# Nanobody mutations against a Rhizobium DUF6950 family protein

The target is a DUF6950 family protein from an unclassified Rhizobium.

Target sequence: MGGSIVSRAGWPDDWRSRLIRFLESRERAGFEWGSRDCFLMVADAVMAMTDRDPAAELRGRYRTETGAARMLRSAGCADMRDAALILFRAIDVVDATCGTIGLIEQDGRWSLGIFCGSYFYVQSSLGLGILPRSAAALAFEVI

Starting nanobody binder, numbered sequentially along the chain: EVQLVESGGGLVQAGGSLRLSCVASGIEIDSHQFAWYRQPPGNERDWVATITPSIAIYADSVKGRFTVSRDNAKNTLYLQMNSLEPEDTATYYCWDVNDKIWGQGTLVTVSS

This is the structural model for those sequences.
Amino acid sequence: MGGSIVSRAGWPDDWRSRLIRFLESRERAGFEWGSRDCFLMVADAVMAMTDRDPAAELRGRYRTETGAARMLRSAGCADMRDAALILFRAIDVVDATCGTIGLIEQDGRWSLGIFCGSYFYVQSSLGLGILPRSAAALAFEVI
Amino acid sequence: EVQLVESGGGLVQAGGSLRLSCVASGIEIDSHQFAWYRQPPGNERDWVATITPSIAIYADSVKGRFTVSRDNAKNTLYLQMNSLEPEDTATYYCWDVNDKIWGQGTLVTVSS
């Protein structure tokens, strides 16, 4: 049997509901380096869906922008695009579905987000930014 | 009641510039997300740009030519449109993403 016949086979049965509840809980939760930044918002979403924390080795090890940049460099990454390529499996953006990870580019910077329903969610200063799906330039499946 | 009123549309020659305004009432815009959409004649509404308190992002067709901004003190959103092309001809709408409210639209016509 193909061991990955369902790329999400090990996920809780209610993973979609977990993601929806997580996003609702963060709708107005403001940005904070080291707790509610773009990377950790996505990591928390993945943890809600899968019970696995992709940020386990980094969580709690930075509280500032400079600290976050240092963590990226120590992992061999120049930016969030490099980090996404290490943590997740790249897929075609047209194949993105609920629970798919994505990247937006703004002013030469890459930010992580997550697809759900008709929208693409990113961490913004005063809560989650809710963008059209077409705003995402790249997509990744959680593995 | 939340209301959005667009203005600043009109006729402009190709290569020209125009600034659209969207004045909000019934809310403070500083914590809300807004988007600009456009509806070319005979077509569906197309996404143009979205602005949140900290993010501004654009459709590929307008990147580098259009800039979205906000002035919280005036409770107003702006869409600066430069290097306009005939294909930019459309009715432009602002959209409050949080409250799901459309403005009435303002027509932009770009002549060759």

All structures and outcomes here are computed, and none has been checked by experiment.

## Round 1

What does I55->N do to predicted binding?

It weakens it, so the starting design remains the running best. In the binder's CDR2, I55 rests against target V122 and S124, whereas the asparagine variant cannot be placed reliably on the target. A polar amide probably substitutes poorly for the hydrophobic contact with valine.

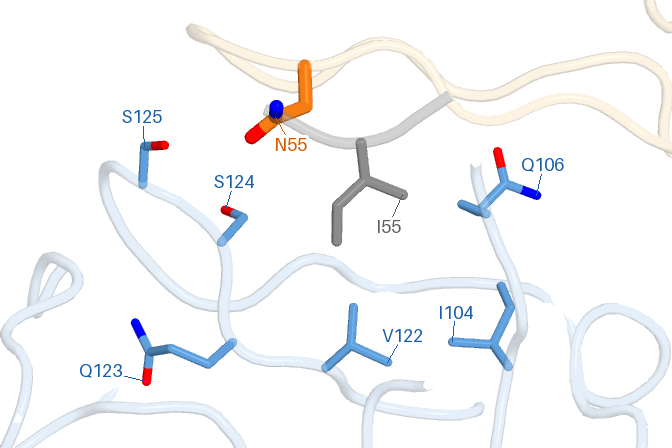
I55->N near target V122 and S124, with the old side chain gray, the new one orange and target residues blue. Throughout, dashed lines are the polar contacts of just the one model drawn; only those that persist from model to model count as bonds in the text.

## Round 2

Is the I57->T variant predicted to enhance binding?

No, it reduces it and is dropped. I57, also in CDR2, lies against the target's nonpolar I104, L131 and A135. Threonine yields no dependable model of the complex, perhaps because it is too small and polar to cover this patch.

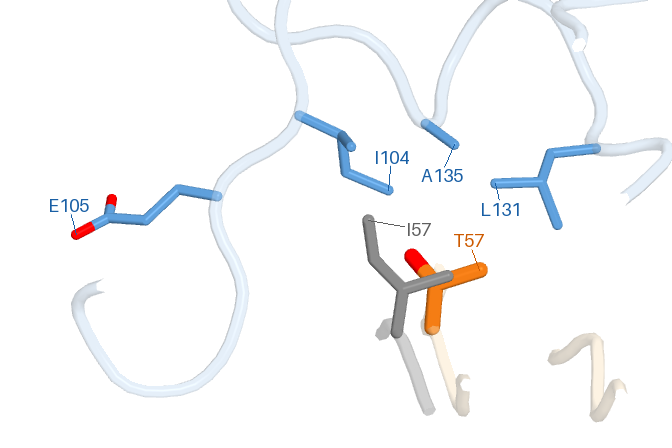
I57->T beside target I104, L131 and A135.

## Round 3

Is S54->D a gain-of-affinity mutation?

Yes, predicted affinity improves, and this becomes the running best. Like serine, the CDR2 aspartate hydrogen-bonds to target S124 and the backbone of S125, and it now also sits snugly against S124. A carboxylate may suit this serine-rich loop, although binder Q33 loses a close contact with target I130, as does binder I55 with S124.

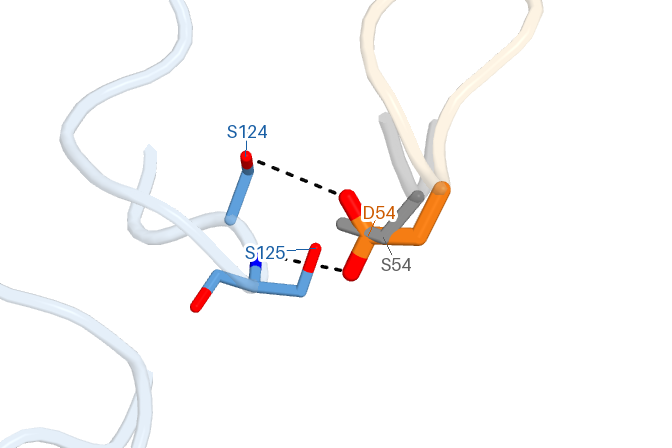
S54->D beside target S124 and S125.

## Round 4

Does I57->Y reduce the binder's predicted affinity?

No, it raises it, and the mutation is kept. Tyrosine retains isoleucine's contacts with target I104 and L131 and extends to Q106 and V122, so the broad ring probably covers these strands better. Elsewhere, binder P53 eases away from target L126, Q33 regains its I130 contact, and hydrogen bonds form from the binder's S31 backbone to target R28 and from binder K63 to the target's E105 backbone.

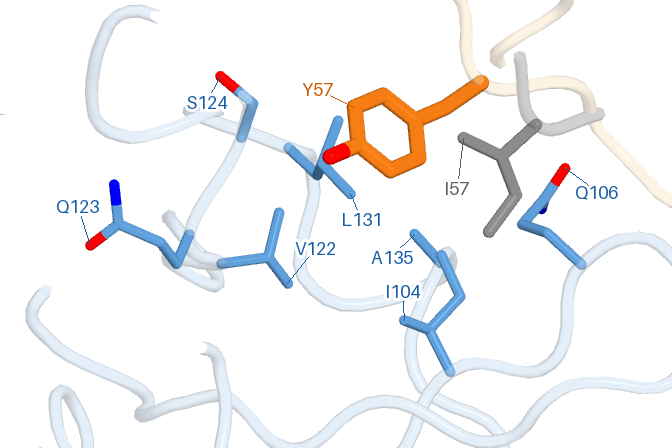
I57->Y among target I104, Q106, V122 and L131.

## Round 5

Is D54->A a predicted upgrade?

No, it is a downgrade and is discarded. Aspartate lies against target S125 and hydrogen-bonds to its backbone, while alanine, with no polar group, only grazes it. The bond from binder S31 to target R28 also disappears, and either loss could contribute.

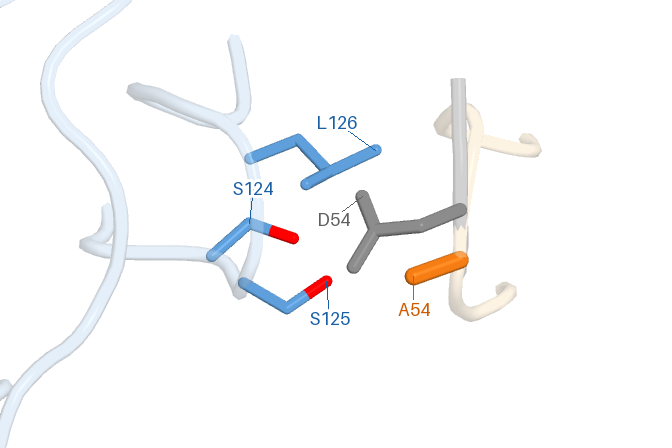
D54->A near target S124, S125 and L126.

## Round 6

What does V97->D do to predicted binding?

It weakens it greatly, so valine stays. V97, in the binder's CDR3, makes a hydrophobic contact with target I130, and the aspartate variant has no trustworthy bound arrangement. Pressing a charge against isoleucine would likely cost it its surrounding water with no partner to compensate.

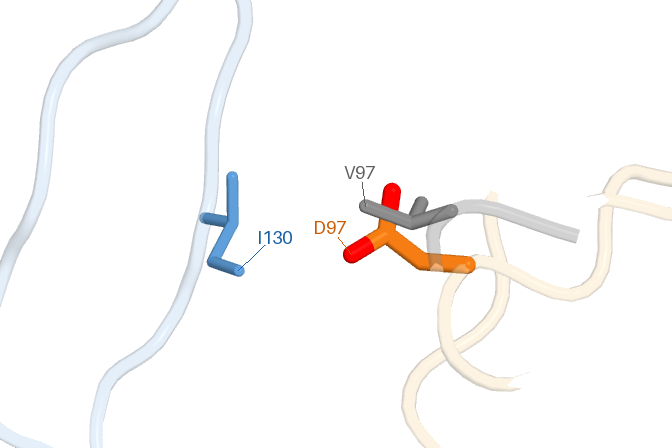
V97->D beside target I130.

## Round 7

Is the T50->I variant predicted to enhance binding?

No, it reduces it sharply and is rejected. T50 in CDR2 touches target L131, and isoleucine reaches P132 as well. Binder W47 gains a hydrogen bond to target S134, and binder P53 returns to L126. However, binder S31 and Q33 lose their bonds to target R28 and the L128 backbone, and Y57 leaves target V122. The extra bulk may shift how the binder sits.

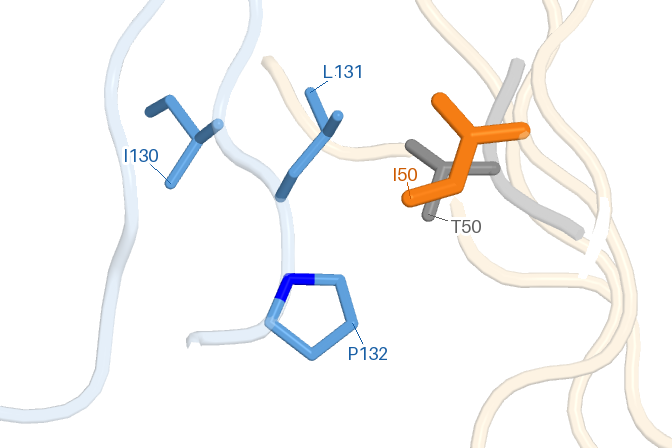
T50->I beside target L131 and P132.

## Round 8

Is P53->G a gain-of-affinity mutation?

Yes, computed affinity improves, giving a new running best. Proline only skims target L126, and glycine is similarly light against S125 and L126. Binder T52 now touches and hydrogen-bonds to target S124, while D54 loses its hold on S125 and Q33 its close contact with target I130. Glycine's flexibility may let CDR2 settle more comfortably, though the contacts alone show no clear gain.

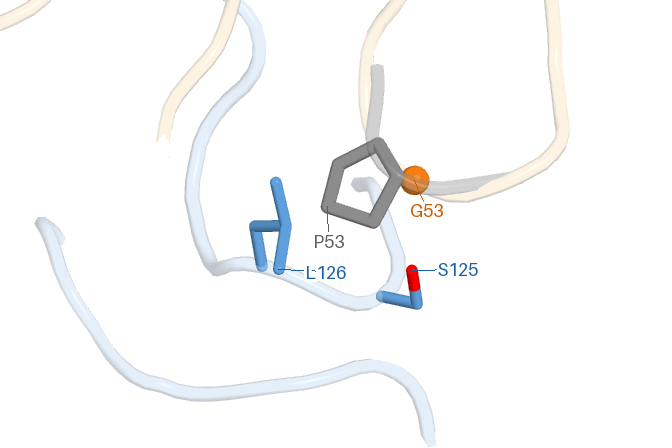
P53->G near target S125 and L126, with the old binder laid onto the new pose.

## Round 9

Does T52->V reduce the binder's predicted affinity?

No, it leaves it about the same, and threonine is retained. Valine has a similar shape but no hydroxyl, so it keeps the contact with target S124, gives up the hydrogen bond and also touches G129. That bond appears dispensable, or the new contact offsets it.

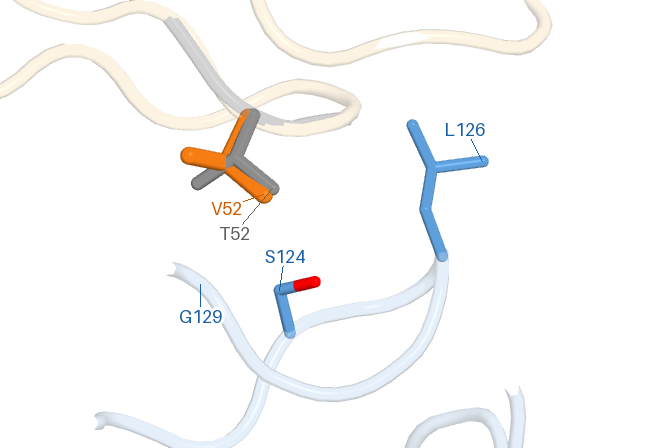
T52->V near target S124, L126 and G129.

## Round 10

Is H32->S a predicted upgrade?

No, it is a downgrade, and histidine stays. H32 in CDR1 brushes target R28 and L126, while serine brushes only L126, and binder T52 gains a contact with target G129. These small differences do not explain the decline, though histidine might help shape its own loop.

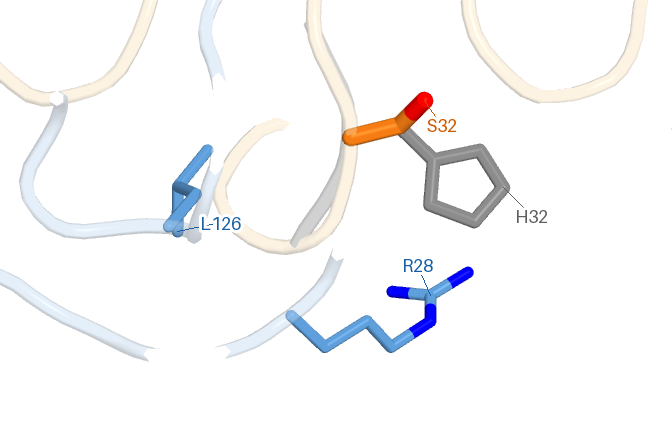
H32->S near target R28 and L126.

## Round 11

What does T50->I do to predicted binding now that the binder carries G53?

It weakens it, less severely than before, and is again rejected. Isoleucine once more adds target P132 to the L131 contact, and binder W47 bonds to target S134; binder T52 also meets G129. No contact is lost, so the cause is unclear, but both backgrounds favor the smaller, polar threonine.

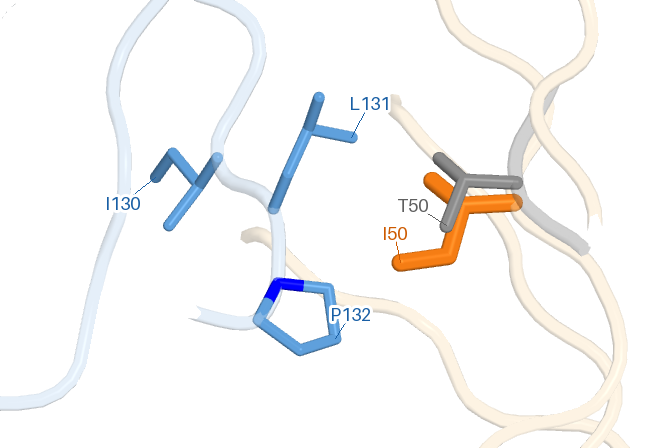
T50->I near target I130, L131 and P132.

## Round 12

Is the T52->Q variant predicted to enhance binding?

No, binding is essentially unaltered, and the running best stands. Threonine engages only target S124. Glutamine hydrogen-bonds to S124, to S125 through its own backbone, and to the backbones of L126, G127 and L128, while lying against L126 and G127. Binder Q33, I55 and Y57 also gain interactions with target I130, S125 and S124, respectively. The cost of immobilizing and dehydrating a long polar side chain may cancel these gains.

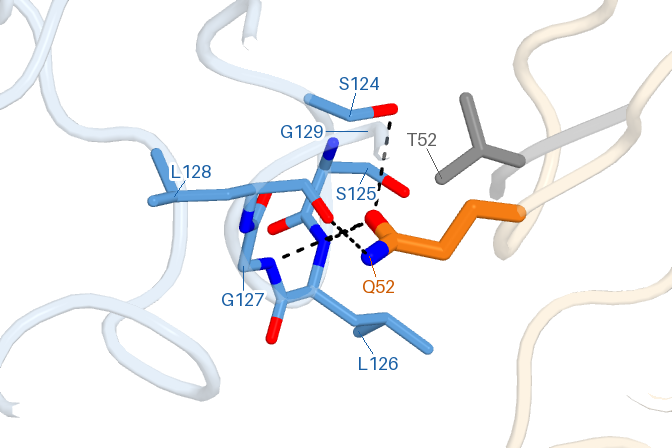
T52->Q along the target stretch from S124 to G129.

## Round 13

Is Y57->F a gain-of-affinity mutation?

No, predicted affinity is about unchanged, so tyrosine stays. Both rings contact target I104, Q106, V122 and L131, and binder I55 picks up a contact with target S124. This suggests that the ring matters more than its hydroxyl.

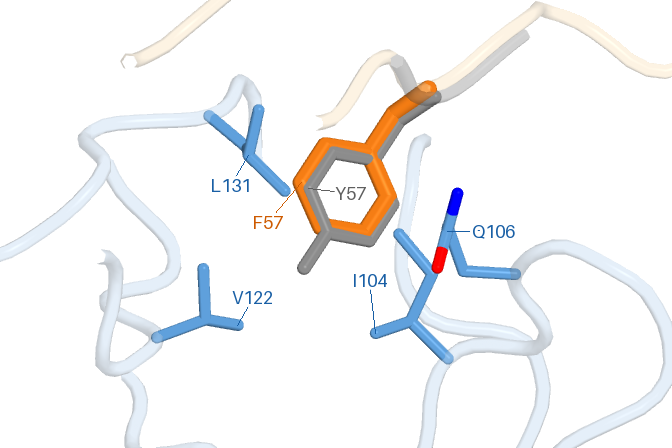
Y57->F among target I104, Q106, V122 and L131.

## Round 14

Does D30->N reduce the binder's predicted affinity?

No, it leaves it much as it is, and the mutation is not adopted. Either residue at this CDR1 position has only a glancing contact with target L126, so the charge seems to matter little.

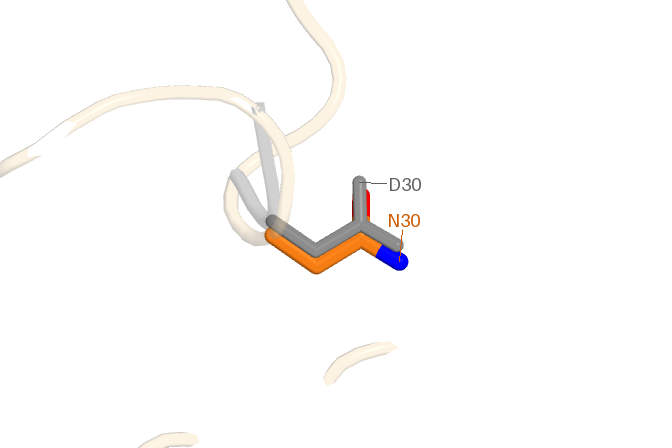
D30->N, with no target residue close enough to be drawn.

## Round 15

Is T52->N a predicted upgrade?

Yes, it is an upgrade and becomes the running best. Asparagine trades threonine's hydrogen bond with target S124 for bonds to the backbones of S125 and L126, and nestles against S124 and L126. Binder I55 gains contacts with target S124 and S125, and Q33 with I130. The short amide may fit this loop with less to immobilize than glutamine.

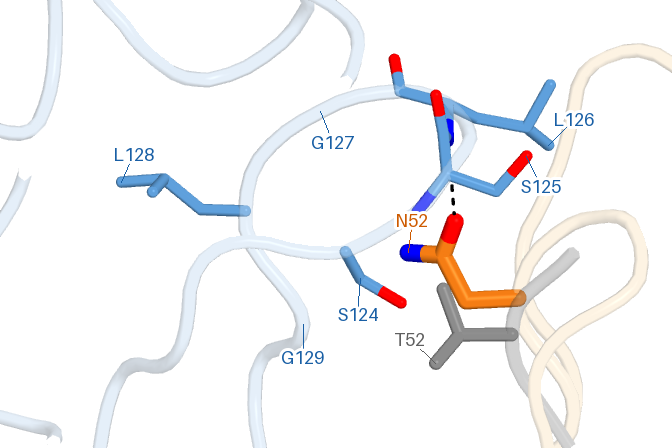
T52->N beside target S124, S125 and L126.

## Round 16

What does D54->K do to predicted binding?

Nothing notable; binding holds steady and aspartate is retained. By now D54 only grazes target S125, as does lysine, and binder Q33 loses a close contact with target G129. Position 54 has mattered little to the contacts since G53 arrived, which may explain why charge reversal is tolerated although alanine was costly earlier.

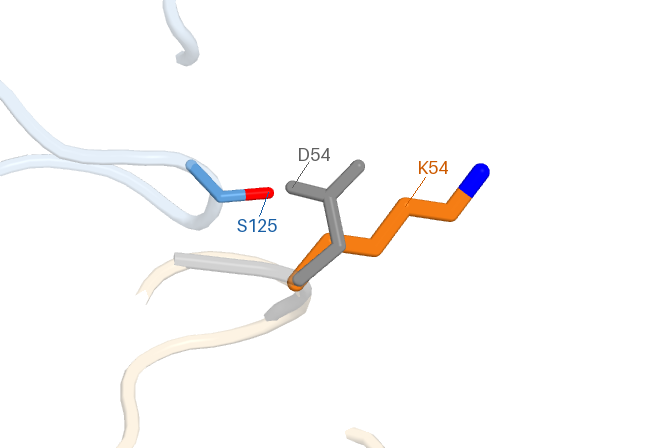
D54->K near target S125.

## Round 17

Is the Y57->G variant predicted to enhance binding?

No, it reduces it drastically and is discarded. In the running best, tyrosine spans target I104, Q106, V122, S124 and L131 and hydrogen-bonds to S124. With glycine, no reliable complex emerges, probably because a central anchor is gone.

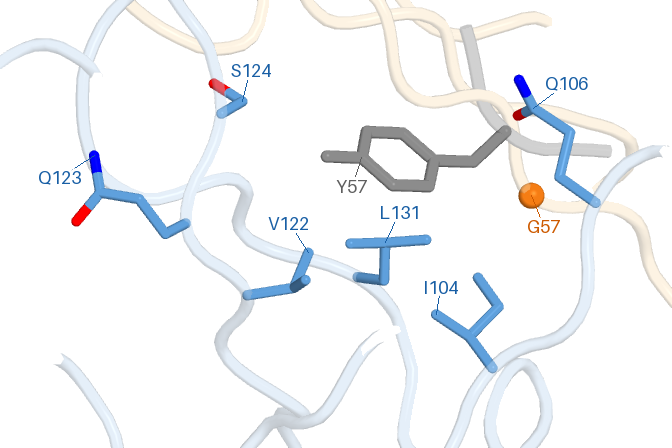
Y57->G among target I104, Q106, V122, S124 and L131.

## The best design and what the target favors

The best design overall is the one from round 15, carrying T52->N/P53->G/S54->D/I57->Y. It is predicted to bind far better than the starting nanobody, with a confidently modelled interface.

Final sequence: EVQLVESGGGLVQAGGSLRLSCVASGIEIDSHQFAWYRQPPGNERDWVATINGDIAYYADSVKGRFTVSRDNAKNTLYLQMNSLEPEDTATYYCWDVNDKIWGQGTLVTVSS

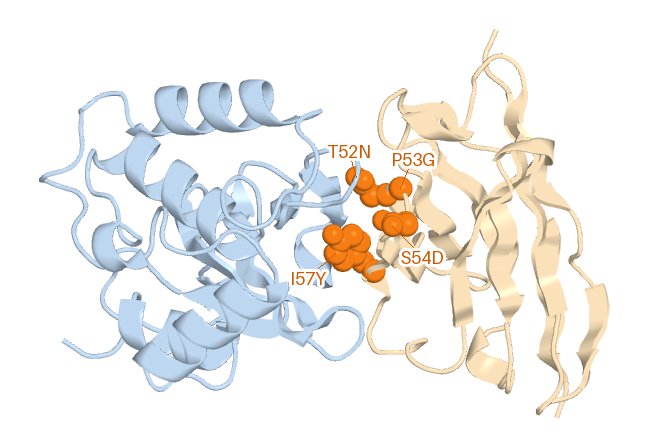
The whole final complex, with the target pale blue, the binder pale orange and the side chains that differ from the start shown as orange spheres.

The predictions favor a CDR2 that covers the target's strands and bonds to the neighboring loop. Binder position 57 wants an aromatic ring, tyrosine or phenylalanine, over target I104, Q106, V122 and L131. Position 52 does best with asparagine bonding to the backbone of target S125 and L126, with a flexible glycine next door at 53. Aspartate helps at 54 early on, but lysine serves equally well in the reshaped loop.

Around this core, the models favor hydrophobic residues at binder 55 and 97, the latter facing target I130, along with threonine at 50 and histidine at 32. Binder Q33 bonds to the backbone of target L128 and I130, W47 rests on target P132 and A135, and S31 and K63 bond to target R28 and E105, though none of these four binder positions was mutated.

The predictions argue against small residues at 57, asparagine at 55, aspartate at 97 and isoleucine at 50. Extra contacts alone are a poor guide, since isoleucine at 50 and glutamine at 52 both add them without improving predicted binding.